# A nanobody at the surface of ribosomal protein eS1

The starting design is a nanobody that meets its target with both its CDR loops and its framework. The target is eS1, a small ribosomal subunit protein from a Candidatus Aenigmatarchaeota archaeon. All structures and binding changes here are computational predictions, not observations.

Target sequence: MVKGKGKKKDWFVIVAPKMFGEKEIGKAMVSDPGSLMGRRVVLNLAELTNNFAKYYMKFAFRIKRIEGNRAFSEFDGSECLRDYISRMVLRRVKRIDAIQDLQTKDGIRIRVKSLMIASRRMKSSIEKKMRREIEEMIKKEVESSTLEDFVKKIINDKIKNKVLKEARKIYPVRNFEIRRTEVLQ

Starting nanobody: DVQLVESGGGLVQAGGSLRLSCAASGFTVRSRDMYWGRQAPGKGREWVSGIYQEAPGAYYASSVKGRFTISRDNAKNTLYLQMNNLKPEDTALYYCATHDEDDPNYDEAKQYWGQGTQVTVSS

This is the structural model for those sequences.
């Protein structure tokens, strides 16, 4: 059974950006391909990369182009799963948040939300120094990278590991995450 | 030492069900994030489902959501995958996996895999 009454619909395959090998991330059956433009598709990073340890983060993609029966998407943001973040902020910890609107080397504006977890007894002066250091490191990483390069560094934990290494020179910290990114218009 | 032994695979008709088991030794399933993966002939391995130690729930690949259910029995130190409404495209070697529980940098953590159990779904 392939025909619906009154409208001709066709299957479109939604694919991830080239950096993910244009992997299929969804399908849609629509009569008007234009209705797909701007749709957001969200996948768990473990599914996207087949790295099972990356279940704690999801990536969002937005359809930007349609060619034939393929809908091509671009990175739109990332977010750590709520349950994963809640685990990190259990009692007796100090949460240090940083929110920055930055621009990539290739001119893409992106909002980056960072989270660091440390001992509850961190002095205010150390906290301020730590936040400043986090903000400077994240700014440097975003501004020196194309969007694609920045996304790769999130996936392979390069930014996370670099920030943890430098932060631990200031104070013993438990964890750091780029808990959310949003491509801004 | 950490060992994972899968069982419960077999041949099943499309629309059928199977329950896979993963018996763990050398660690407690409650204390670690646990996963199911699969590998179809000629394809790379694919994440199917995961459950992590402090989550209230479980996570699934989009292709199996609503059909598969991951669970664990801490008393038996066993992970399960209930697979319902099976399709020919679910045919694969299914294996469970975990990694060391330590550093938030999962890429550096040692990973452990079972040998797998074959699931074949005929049309």
């Amino acid at each position: 059974m392939v025909k619906g009454k009154g409208k001709k619909k066709d299957w479109f395959v939604i694919v991830a950006p080239k950096m993910f090998g244009e992997k299929e991330i969804g399908k849609a059956m629509v009569s008007d391909p234009g209705s797909l433009m701007g749709r957001r598709v969200v996948l768990n990073l473990a599914e996207l990369t087949n790295n099972f340890a990356k279940y704690y983060m999801k990536f969002a993609f937005r359809i930007k182009r349609i060619e034939g029966n393929r809908a091509f998407s671009e990175f739109d943001g990332s977010e750590c799963l709520r349950d994963y973040i809640s685990r990190m902020v259990l009692r007796r910890v100090k949460r240090i948040d940083a929110i920055q609107d930055l621009q990539t080397k290739d001119g893409i504006r992106i909002r980056v939300k960072s989270l660091m977890i440390a001992s509850r007894r961190m002095k205010s002066s150390i906290e301020k120094k730590m936040r400043r250091e986090i903000e400077e490191m994240i700014k440097k990483e975003v501004e020196s990278s194309t969007l694609e390069d920045f996304v790769k560094k999130i996936i392979n934990d390069k930014i996370k590991n670099k920030v943890l290494k430098e932060a631990r020179k200031i104070y013993p910290v438990r964890n750091f995450e780029i808990r959310r990114t949003e491509v801004l218009q | 030492d950490v060992q994972l032994v899968e069982s419960g695979g077999g041949l099943v008709q499309a629309g059928g069900s199977l329950r896979l088991s993963c018996a763990a030794s050398g660690f407690t399933v409650r204390s670690r994030d646990m996963y199911w993966g699969r590998q179809a002939p000629g394809k790379g391995r694919e994440w199917v489902s995961g459950i992590y130690q402090e989550a209230p729930g479980a996570y699934y690949a989009s292709s199996v959501k609503g059909r598969f259910t991951i669970s664990r029995d801490n008393a038996k130190n066993t992970l399960y995958l209930q697979m319902n409404n099976l399709k020919p495209e679910d045919t694969a070697l299914y294996y469970c996996a975990t990694h060391d529980e330590d550093d938030p940098n999962y890429d550096e953590a040692k990973q452990y895999w079972g040998q797998g159990t074959q699931v074949t779904v005929s049309s």

Numbering runs sequentially along each chain, not by an antibody scheme. The binder's Y35, W47 and W113 gather around F52 in a target loop, while binder S62 hydrogen-bonds to target E47. CDR2 reaches the target's Y55, L81, D83 and R87, and CDR3 meets its N51, A53 and Y56. Each mutant is compared with the template, the best design so far.

## CDR3 and CDR1 around the target loop

What does D107->E do in CDR3? Predicted binding stays about the same. The aspartate hydrogen-bonds to target N51, whereas the longer glutamate sits near the like charge of target D157. That looks unfavorable, so the contacts do not explain the tie.

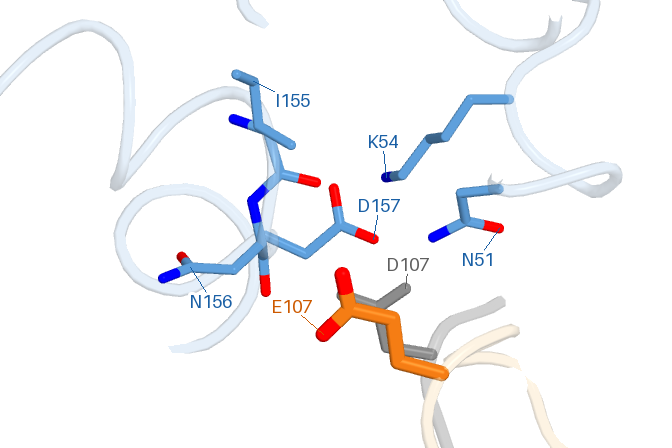
D107->E, with the old side chain gray, the new one orange and target residues, including N51 and D157, blue. Throughout, dashed lines are the polar contacts of just the one model drawn; the text goes by what most predictions agree on, which may be fewer bonds.

How does Y106->I fare next door? It comes out level in the prediction. The tyrosine rests against target A53 and Y56, while isoleucine finds no lasting partner, suggesting that the ring contributes little here.

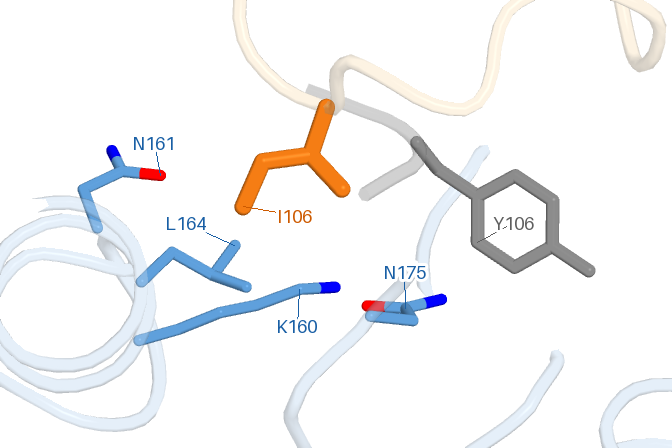
Y106->I near target K160, N161 and N175, with the old binder laid onto the new pose.

What about Y35->W in CDR1? This mutant is a poorer predicted binder. Tyrosine lies against target F52 and A53, but with tryptophan the complex cannot be modelled reliably. The double ring may be too bulky for the space.

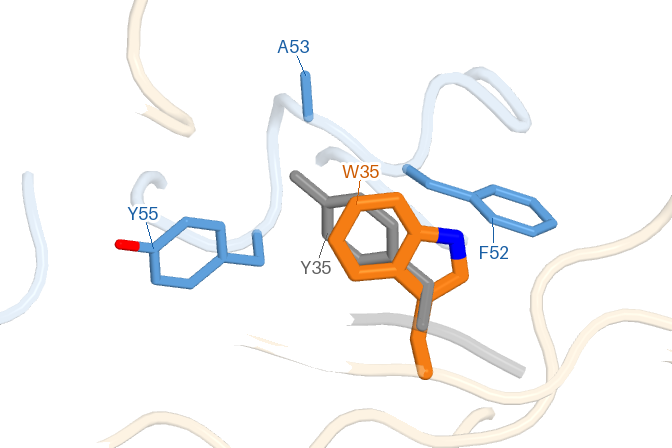
Y35->W beside target F52, A53 and Y55.

Do P104->D and D107->K together change anything in CDR3? The prediction hardly moves, and the starting design remains the template. Position 104 trades a glancing contact with target D157 for one with R168. Lysine loses the bond to target N51 without finding a steady substitute, and binder Y106 leaves target Y56.

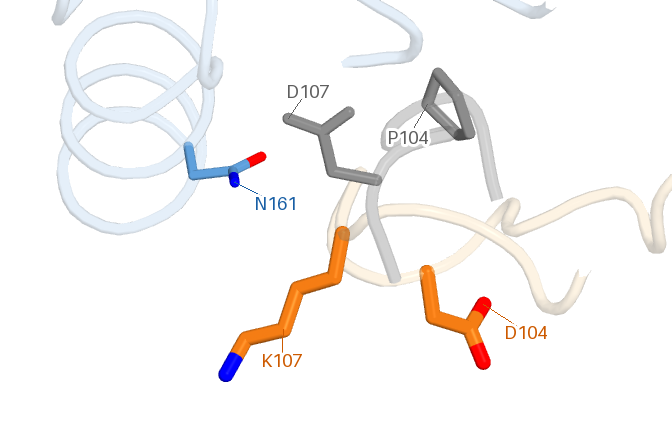
P104->D and D107->K near target N161, with the old binder laid onto the new pose.

## CDR2 and CDR1 on the target's strand and loops

What happens with Y59->E in CDR2? It is predicted to bind better and becomes the template. Glutamate keeps the tyrosine's contact with target L81 and adds a salt bridge to K58 on a target strand, a likely source of the gain. Elsewhere, binder D33 pairs with target R87 and binder Y52 reaches L81, while binder P56 leaves target D83.

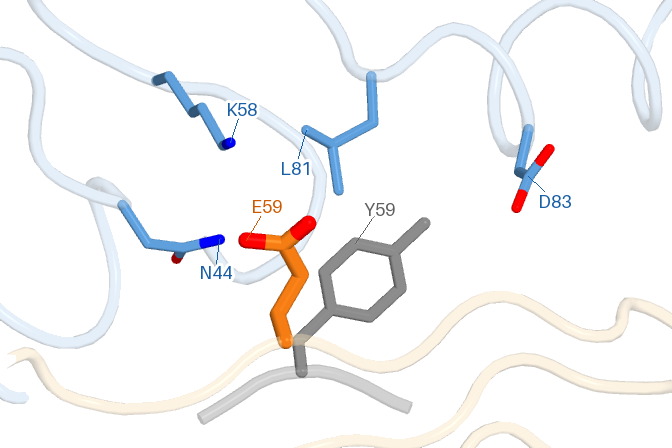
Y59->E among target N44, K58, L81 and D83.

Does Y35->F make a difference? Predicted binding is essentially unchanged, and the template keeps its tyrosine. Both rings sit against target F52 and Y55, so the hydroxyl appears dispensable.

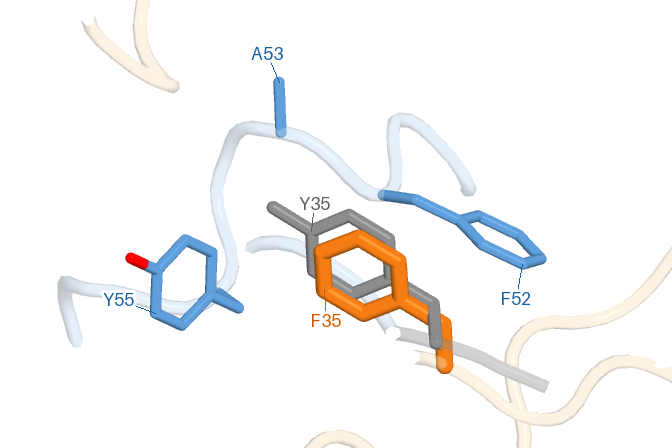
Y35->F beside target F52, A53 and Y55.

## CDR3 near target D157, and the other binder loops

How do Y35->W and D107->F fare together? They come out far behind in the prediction. In the template, Y35 touches target F52 and Y55, and D107 forms a salt bridge with target K54 while lying against D157. The mutant has no trustworthy placement to compare. Since Y35->W is unfavorable alone, the phenylalanine cannot be singled out for blame.

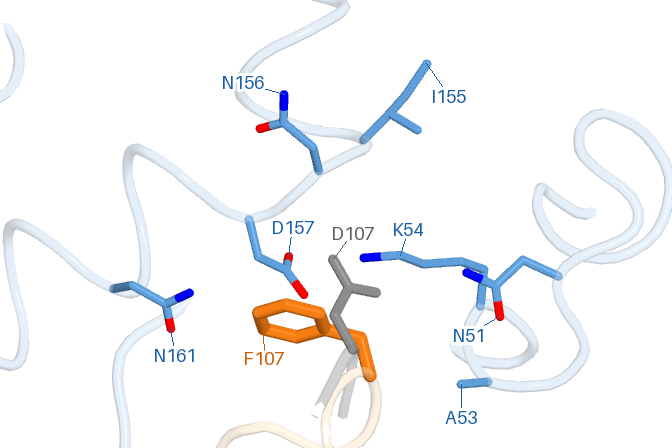
D107->F with target residues including K54, N156 and D157.

And Q53->D in CDR2 with P104->W in CDR3? This mutant is predicted to bind far worse. The template's Q53 leans on target R87 and its P104 grazes target R174 and N175, but the mutant's position is too uncertain to give contacts. Exchanging a rigid proline for a bulky ring might disturb CDR3, though either replacement could be responsible.

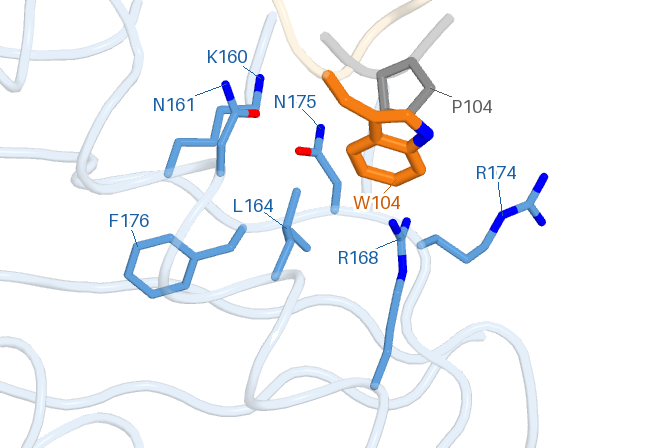
P104->W with target residues including K160, R174 and N175.

What does D107->S do? It comes out ahead in the prediction and is carried forward. Serine gives up the salt bridge to target K54, but removes the negative charge beside target D157 and hydrogen-bonds to that residue through both backbone and side chain. Those bonds probably matter, since the earlier lysine mutant also removes the acid, in a different background, without a gain.

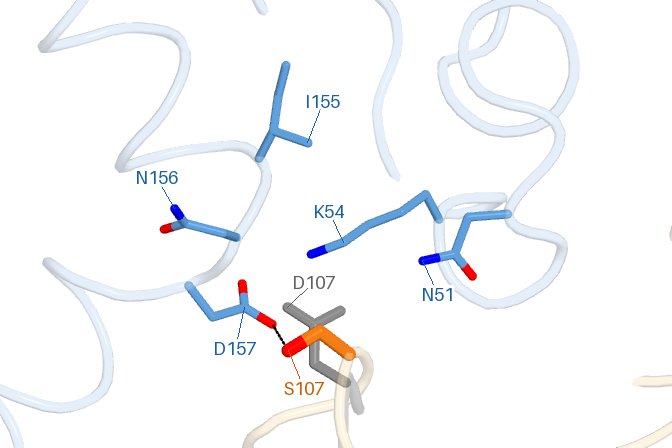
D107->S beside target K54, N156 and D157.

## CDR2 and CDR3 around target Y55 and Y56

Back in CDR2, how does E59->N compare? It is a poorer predicted binder. Glutamate hydrogen-bonds to target N44, pairs with K58 and touches L81, whereas the shorter, neutral asparagine only brushes N44, Y55 and L81. Reach and charge both seem useful here.

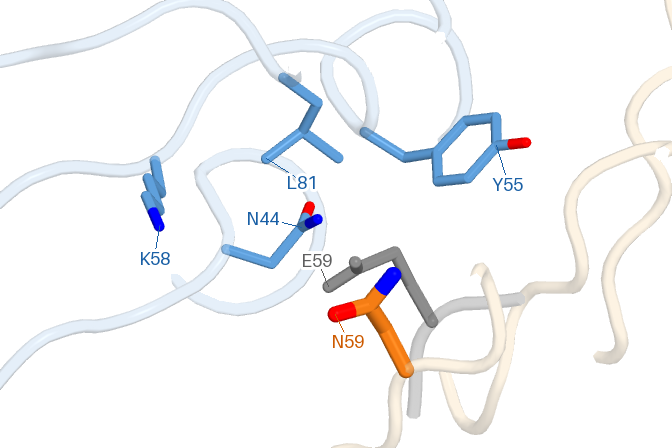
E59->N among target N44, Y55, K58 and L81.

What comes of pairing Y106->P with Q111->Y in CDR3? The result is a better predicted binder and the next template. Proline loses the tyrosine's hydrogen bond to target R87 but keeps contact with Y56 and Y84 and adds Y55. At 111, a glutamine that skims target N51 and A53 gives way to a ring resting on target F52 and A53. Hydrogen bonds shift too: binder P104 switches from target K160 to N175, and binder N105 from N161 to K160. A stiffer loop, the new aromatic contact or both could account for the gain.

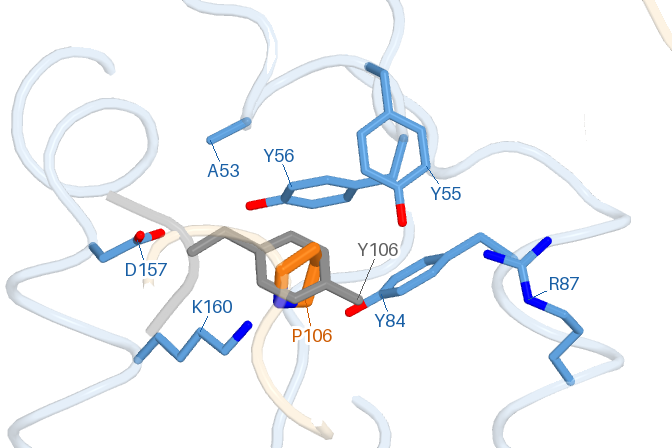
Y106->P with target residues including Y55, Y56, Y84 and R87.

How about Q53->R with E59->Y? The pair falls behind in the prediction. Arginine loses the glutamine's contact with target R87, perhaps through charge repulsion, and tyrosine keeps target L81 but forfeits the K58 salt bridge. Binder R45 does gain a contact with target F52. The outcome fits the preference for glutamate at 59, although the two effects cannot be separated.

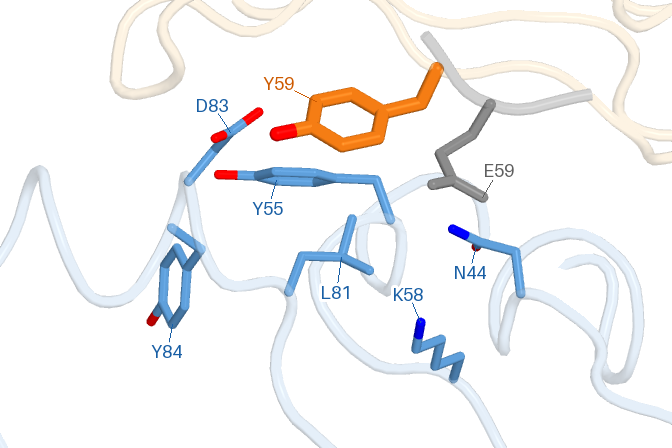
E59->Y with target residues including N44, K58 and L81.

Where do Y52->F in CDR2 and N105->L in CDR3 lead? The mutant is predicted to bind better, and both replacements join the template. Binder Y52 touches target Y55 and L81 and hydrogen-bonds to the Y55 backbone. Phenylalanine keeps both neighbors, bonds to Y55 through its own backbone and extends to target Y56, D83 and Y84. Leucine exchanges the asparagine's hydrogen bond to target K160 for close contact with K160 and N161.

Around them, binder W47 and I51 engage target Y55, and binder R45 meets target F52. Binder P104 loses target N175, and P106 loses Y55 and Y84. A snugger nonpolar fit is a plausible explanation, but neither replacement can take sole credit.

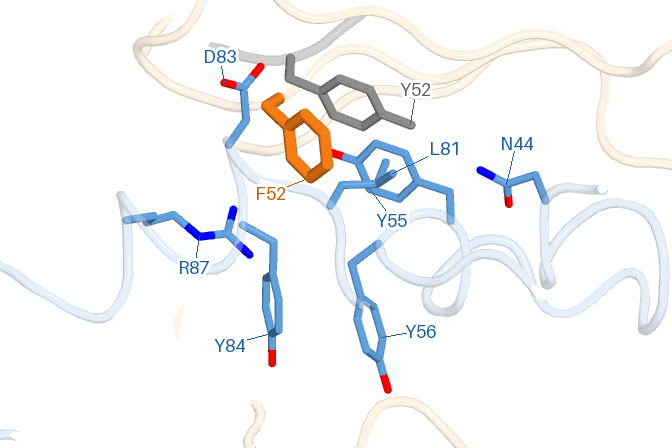
Binder Y52->F with target residues including Y55, Y56, L81 and Y84.

## Facing target A53, Y55 and R87

What does H99->Q do at the base of CDR3? It comes out behind in the prediction. Both side chains make only faint contact with target A53, so the cost may be indirect: binder R45 loses target F52, and binder P104 and L105 lose their hold on target K160.

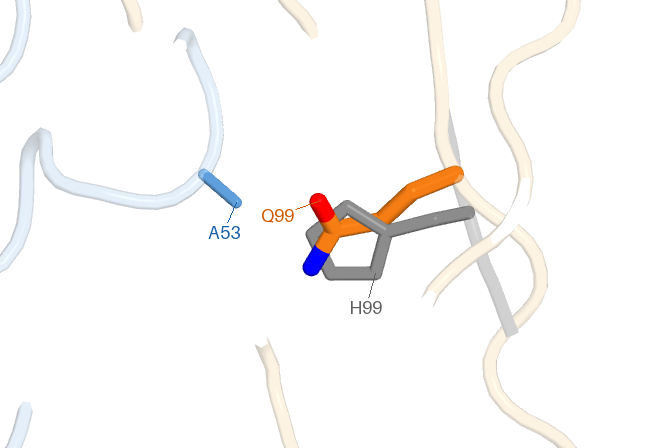
H99->Q beside target A53.

And H99->L at the same position? It is also predicted to bind worse. Leucine sits more firmly against target A53, but binder I51 and F52 lose their backbone bonds to target Y55, and S107 loses its bond to the backbone of target N156. Together, these mutants suggest that histidine supports the surrounding loops.

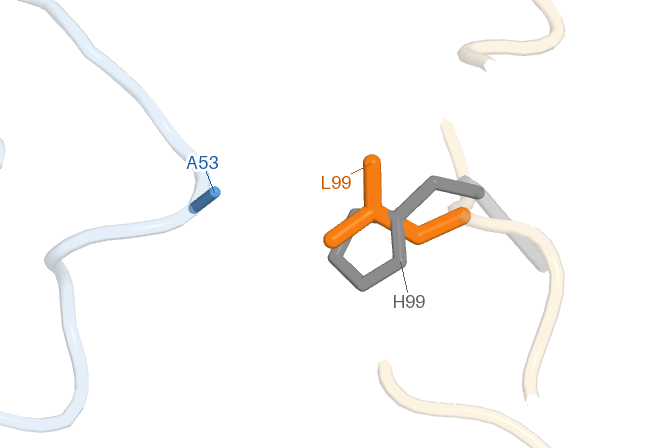
H99->L beside target A53.

How does D33->W fare in CDR1? It makes a poorer predicted binder. Aspartate touches and hydrogen-bonds to target Y55 and forms a salt bridge with R87, while tryptophan lies against Y55 and Y84 with neither polar link. Binder F52 gains target R87 but loses Y56 and L81, and binder I51 loses its bond to Y55. The larger ring apparently cannot repay what it displaces.

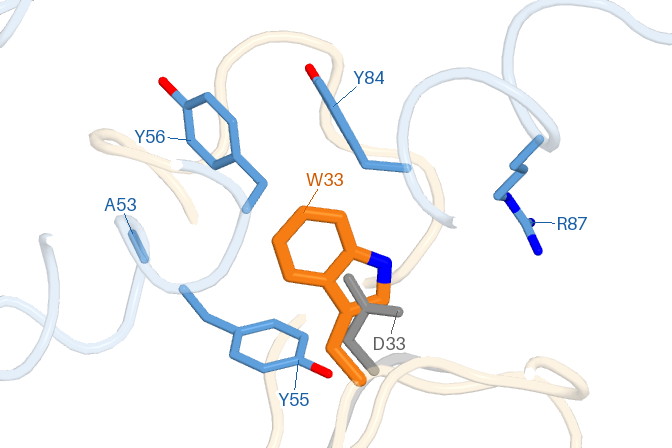
D33->W with target residues including Y55, Y84 and R87.

## The whole interface

The best design in the series carries Y52->F, Y59->E, N105->L, Y106->P, D107->S and Q111->Y. It is predicted to bind far better than the start, with a confidently modelled interface.

Final nanobody: DVQLVESGGGLVQAGGSLRLSCAASGFTVRSRDMYWGRQAPGKGREWVSGIFQEAPGAEYASSVKGRFTISRDNAKNTLYLQMNNLKPEDTALYYCATHDEDDPLPSEAKYYWGQGTQVTVSS

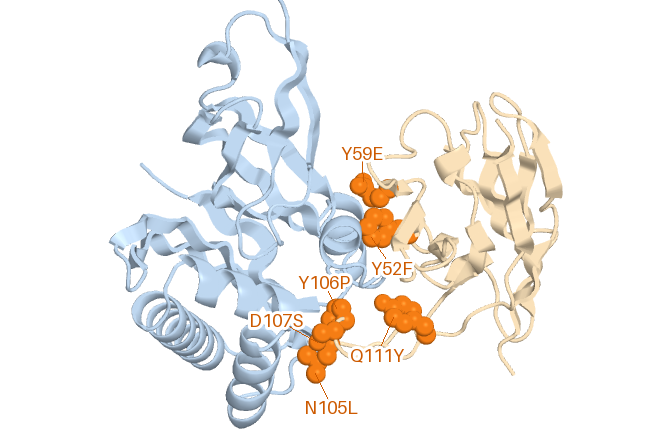
The final complex, with the target pale blue, the binder pale orange and side chains that differ from the start as orange spheres.

The predictions favor an aromatic surface around the target loop from F52 to Y56, supplied by binder Y35, W47, F52, Y111 and W113. Position 35 accepts tyrosine or phenylalanine. Beside this core, they favor acids facing the target's positive charges: glutamate at 59 for K58 and aspartate at 33 for R87.

In CDR3, they favor a small, neutral hydrogen-bonding residue at 107, opposite target D157, and histidine at 99 despite its faint direct contact. Binder F52 with L105, and P106 with Y111, are supported only as pairs. The predictions argue against tryptophan at 33 or 35, asparagine or tyrosine at 59, glutamine or leucine at 99, and the combination of Q53->D with P104->W.